The target is a protein known as an inhibitor of host transcription, or possibly a single domain of it. Its binding site spans a helical face and the neighbouring strands, where hydrophobic side chains lie among charged ones.

Target sequence: MSHSLLDFCKAYGWNISEVTMKLDGMFIHKPTGTELGSIYDLKIDVETRLKKFERQAKKDLREAELNDLVPAAIEILTVELPDAEVFKNKTMPNVKMNSIHFYIVLGKTLDSDVIVRFHHPDMTGDQVAKYTGMKVKYEVGRENNCIISGLSIEKAASVIEQVATMTGE

The starting binder is an 87-residue miniprotein: MSRRRRTLRRIRRRSERLRREAGGAGDFVFDIINEIIEALEDADDDDYDDDDDDDDSDDIDQYIILLQNMLDSLEEQLREARRRRRR

Every structure and binding outcome here is a computational prediction, and none has been measured. Each trial edits the working design, the best binder so far, and is compared with it.

What happens with D46E and L74Y? The binder's loop residue Asp46 has no steady contact, while Leu74, in its third helix, rests on the target's Met21 and Leu23. The modelled interface holds level, so neither edit is kept. The pose shifts, Glu46 grazes the target's Lys59, and Tyr74 keeps both of leucine's partners, suggesting room for a ring.

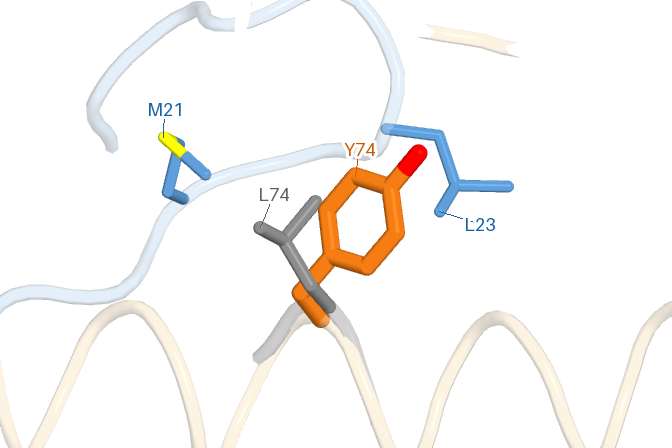
L74Y beside the target's Met21 and Leu23, with the old binder laid onto the new pose, the old side chain gray, the new one orange and target residues blue. These views use one predicted model apiece and draw its polar contacts as dashes; only those that persist from model to model count as bonds in the text.

How does I36D fare? Ile36, in the binder's second helix, lies against the target's Leu42 and Lys43. The modelled interface deteriorates sharply, and the edit is dropped. No reliable pose emerges. Despite the nearby lysine, burying a carboxylate against leucine probably costs too much.

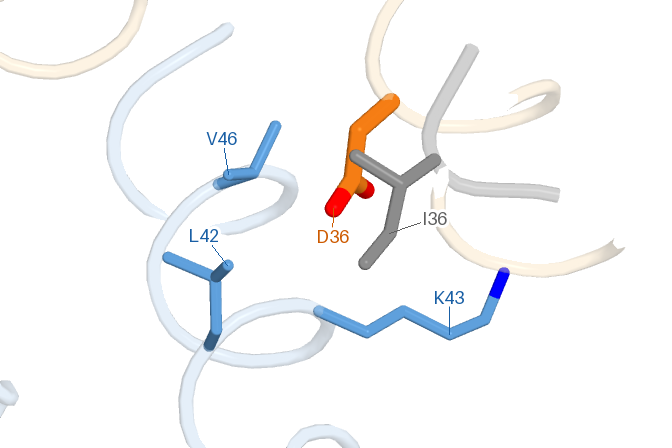
I36D with the target's Leu42, Lys43 and Val46.

What does Y63F do? The binder's Tyr63, in the third helix, contacts the target's Leu6, Leu42, Val46 and Arg49, and hydrogen-bonds to Asp45 and Arg49. The modelled interface is essentially unchanged, and tyrosine stays. Phe63 loses the hydrogen bonds but touches all five residues, so the ring seems to matter more than the hydroxyl.

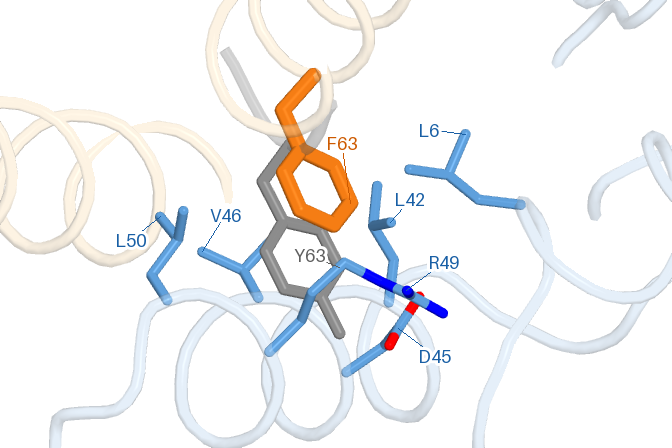
Y63F among the target's Leu6, Leu42, Asp45, Val46, Arg49 and Leu50.

What about E35N with L66I? The binder's second-helix Glu35 forms a salt bridge with the target's Lys43, and its third-helix Leu66 nestles among the target's Leu5, Ile16, Val19, Phe27 and Leu42. Little changes in the modelled interface, and both edits are set aside. Asn35 still leans on Lys43 without the bridge, while Ile66 trades Val19 and Phe27 for Leu6. Neither the charge nor the exact hydrophobic shape appears essential.

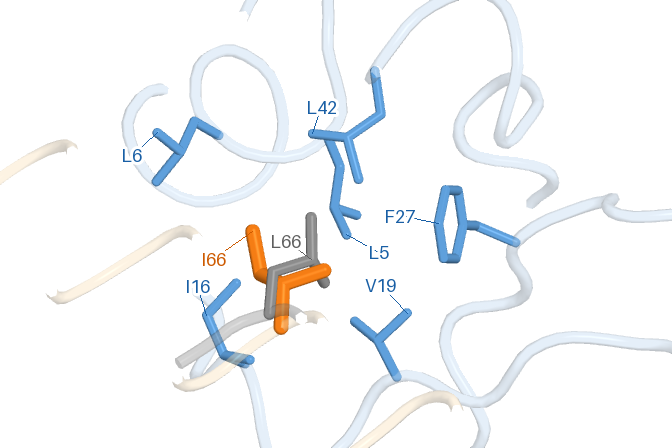
L66I among the target's Leu5, Leu6, Ile16, Val19, Phe27 and Leu42.

Where do Y63H and Q77V lead? The binder's Tyr63 sits in its patch around the target's Leu42 and Val46. Further along the helix, Gln77 hydrogen-bonds to the target's backbone at Met21 and Leu23 and touches Lys22 and Leu23. The modelled interface deteriorates, and the pair is discarded. With no dependable pose, the cause is uncertain: histidine is smaller and more polar than the rings tolerated at 63, and valine's side chain cannot hydrogen-bond.

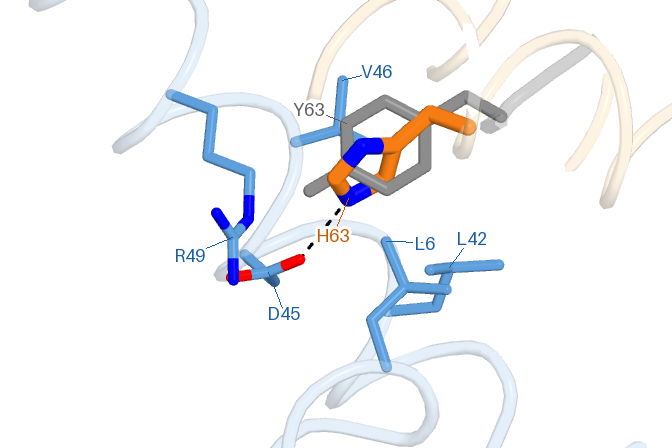
Y63H with the target's Leu6, Leu42, Asp45, Val46 and Arg49.

What comes of D56I? Asp56, early in the binder's third helix, makes no lasting contact with the target. The modelled interface improves, and D56I joins the working design. Ile56 reaches the target's Leu50 and Arg55, probably helping by replacing an unpaired charge with hydrophobic packing.

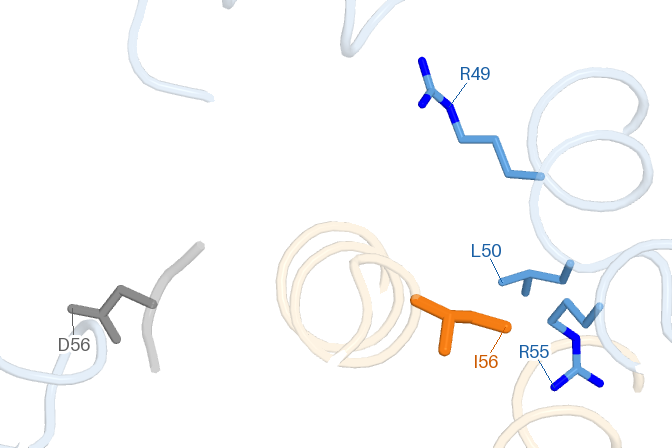
D56I near the target's Arg49, Leu50 and Arg55, with the old binder laid onto the new pose.

How do I32F and D46F play out? The binder's second-helix Ile32 touches the target's Ile39, Tyr40 and Lys43, and its Asp46 now forms a salt bridge with the target's Arg55. Together they make the modelled interface deteriorate, so neither stays. Phe32 keeps the same partners, and Phe46 gives up the bridge to lie against the target's Glu54. The pose shifts, and the binder's Glu35 and Ile36 stop packing against Lys43. Either extra bulk or the lost bridge could be responsible.

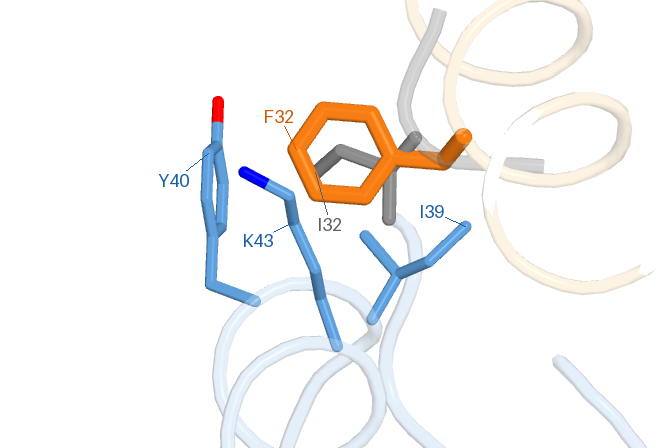
I32F against the target's Ile39, Tyr40 and Lys43.

What follows from V29I and M70L? The binder's second-helix Val29 touches the target's Met21, while its third-helix Met70 spans the target's Met21, Phe27, Ile39 and Leu42. Here the modelled interface deteriorates, and both are dropped. Ile29 still meets Met21, but Leu70 reaches only Met21 and Phe27. Branched leucine may fit less well than flexible methionine, though V29I could share the blame.

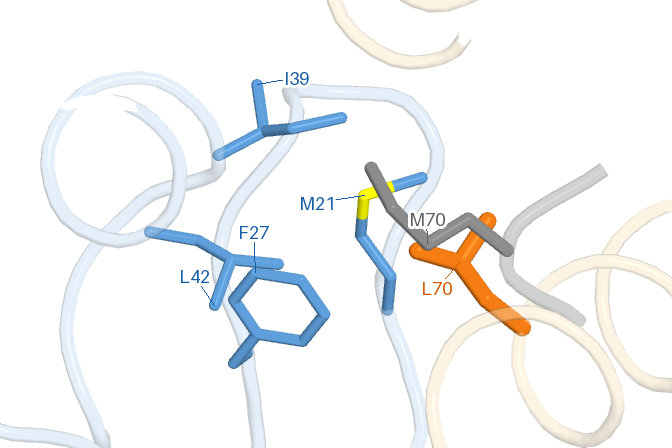
M70L with the target's Met21, Phe27, Ile39 and Leu42.

What is the effect of D49L? Asp49, in the binder's loop, only brushes the target's Arg117. The modelled interface stays much the same, and the edit is left behind. Leu49 is just as peripheral, apparently finding no surface to cover.

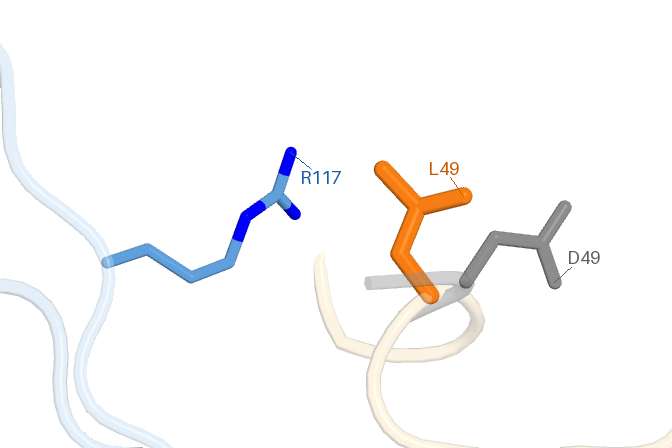
D49L near the target's Arg117, with the old binder laid onto the new pose.

What do A43F and S73G bring? The binder's Ala43, just past the second helix, touches the target's Leu50, and its third-helix Ser73 hydrogen-bonds to the target's Thr20. The modelled interface improves, and both edits enter the working design. Phe43 covers the target's Leu50, Phe53 and Glu54, while Gly73 merely skims Thr20 and Met21. In the shifted pose, the binder's Leu40 meets the target's Val46, and its Tyr48 meets Phe53 and Ala57. Wider hydrophobic coverage is a plausible reason, although neither edit is tested alone.

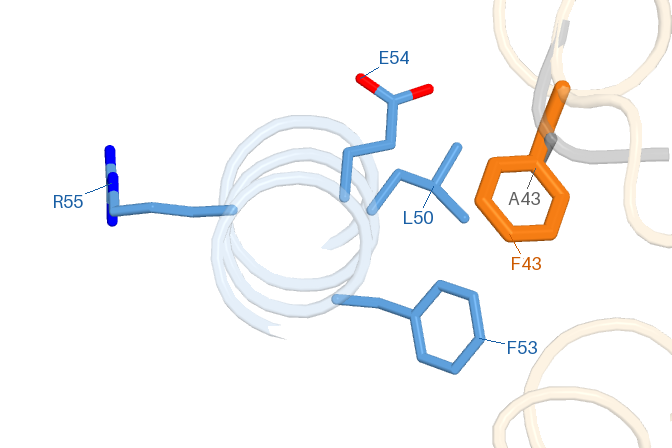
A43F beside the target's Leu50, Phe53, Glu54 and Arg55.

How does the binder take I32M and I33W? Its Ile32 lies on the target's Ile39, Tyr40 and Lys43, while neighbouring Ile33 hardly reaches Met21 and Ile39. The result is a deterioration of the modelled interface, and the pair is rejected. Met32 keeps its partners and Trp33 settles on Ile39, but other contacts vanish, including the binder's Met70 with the target's Leu42. The larger side chains may disturb how the helices sit.

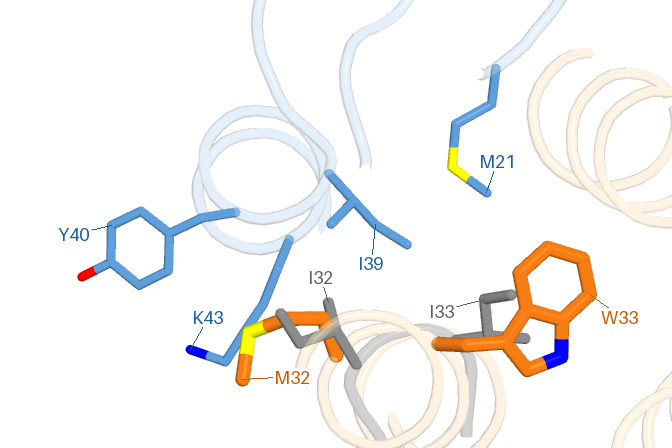
I32M and I33W with the target's Met21, Ile39, Tyr40 and Lys43.

What about I56T with M70I? The binder's Ile56 now rests on the target's Arg49, Leu50 and Phe53, and its Met70 still spans Met21, Phe27, Ile39 and Leu42. The modelled interface deteriorates, so the working design stands. Thr56 retains only Phe53, and Ile70 only Met21 and Phe27. Thinner packing at 56 fits the earlier gain from isoleucine, but either edit could contribute.

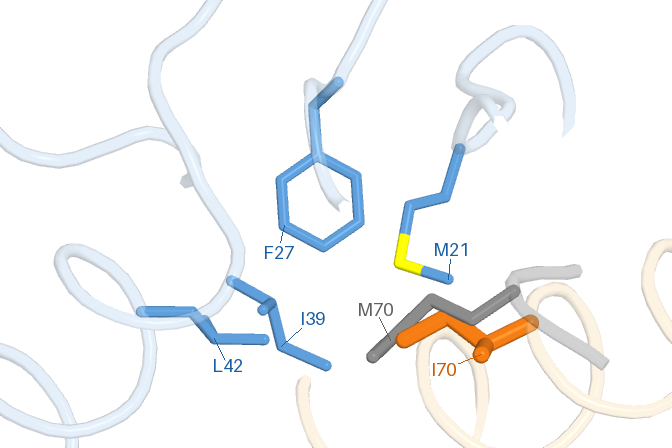
M70I with the target's Met21, Phe27, Ile39 and Leu42.

Where do I36Y and L74V leave things? The binder's Ile36 contacts the target's Leu42 and Lys43, and its Leu74 contacts Met21 and Leu23. The modelled interface deteriorates severely, and both are discarded. No trustworthy pose remains. Since aspartate also fares badly at 36, that position may need a compact hydrophobe, though shortening 74 could hurt too.

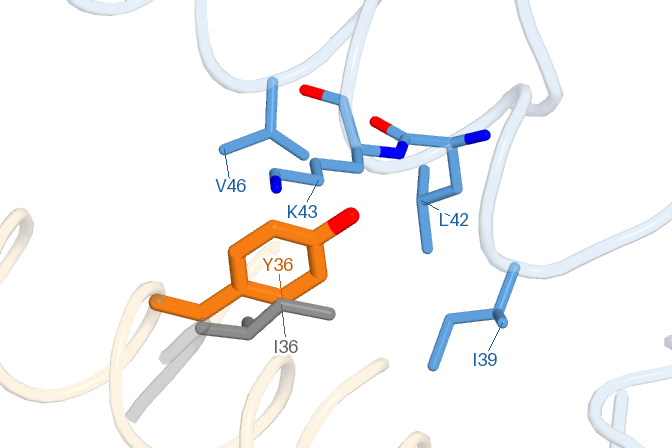
I36Y with the target's Ile39, Leu42, Lys43 and Val46.

What happens with A39R and M70A? The binder's second-helix Ala39 scarcely touches the target's Val46 and Leu50, while its Met70 reaches from Met21 and Phe27 to Ile39 and Leu42. This pair improves the modelled interface and is carried forward. Arg39 lies along the target's Leu50 and forms a salt bridge with Glu54. Ala70 keeps only Met21 and Phe27, just as leucine and isoleucine did, so those lost contacts alone cannot explain the earlier setbacks. Arginine may outweigh the loss, or alanine may fit where branched side chains do not.

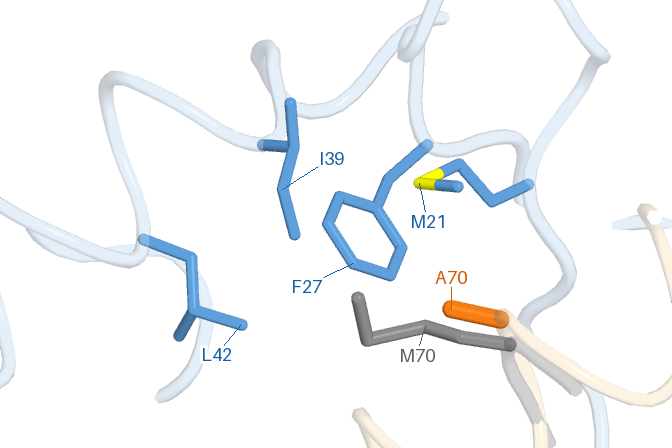
M70A with the target's Met21, Phe27, Ile39 and Leu42.

How do D59V and N69Q fare? In the binder's third helix, Asp59 forms a salt bridge with the target's Arg49, and Asn69 hydrogen-bonds to the target's backbone at Ile16 and Val19. There is no clear change in the modelled interface, and neither is adopted. Val59 only grazes Leu6 and Arg49, suggesting the bridge is dispensable. Gln69 bonds to the backbone at Ser17 and Val19, so either amide seems to serve.

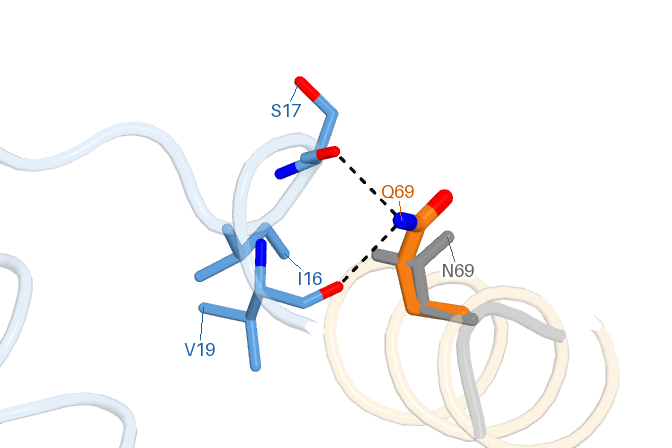
N69Q beside the target's Ile16, Ser17 and Val19.

What does R39H do? The binder's Arg39 rests on the target's Leu50 and pairs with Glu54. The modelled interface holds steady, and arginine stays. His39 instead touches and hydrogen-bonds to the target's Glu47, perhaps substituting one polar partnership for another.

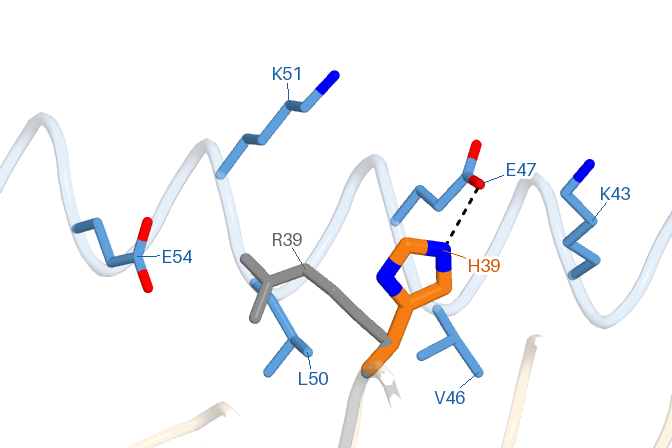
R39H with the target's Lys43, Val46, Glu47, Leu50, Lys51 and Glu54.

The best design overall carries A39R, A43F, D56I, M70A and S73G. Its modelled interface is confidently predicted and greatly improved over the start.

Final sequence: MSRRRRTLRRIRRRSERLRREAGGAGDFVFDIINEIIERLEDFDDDDYDDDDDDDISDDIDQYIILLQNALDGLEEQLREARRRRRR

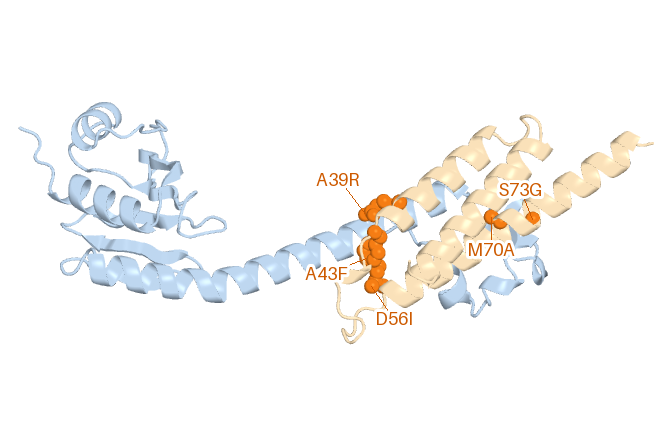
The final complex, with the target pale blue, the binder pale orange and side chains that differ from the start as orange spheres.

For this target, the predictions favor a hydrophobic core built from the binder's Ile32, Ile36, an aromatic ring at 63 and leucine or isoleucine at 66, covering the target's surface around Ile39, Leu42 and Val46. They favor extending that cover to the target's Leu50 and Phe53 with Ile56 and, probably, Phe43. Along the target's strands, the best models have small residues at binder positions 70 and 73, a sizeable hydrophobe at 74, and amides at 69 and 77 that bond to backbone. Binder position 39 accepts arginine or histidine facing a target glutamate, while the salt bridges from 35 and 59 look optional.

The clearest thing to avoid is aspartate at binder position 36. Tyrosine there, bulkier residues at 32 and 33, histidine at 63, leucine or isoleucine at 70, threonine at 56 and valine at 74 or 77 are also suspect, though each appears only in a pair of edits predicted to weaken the interface.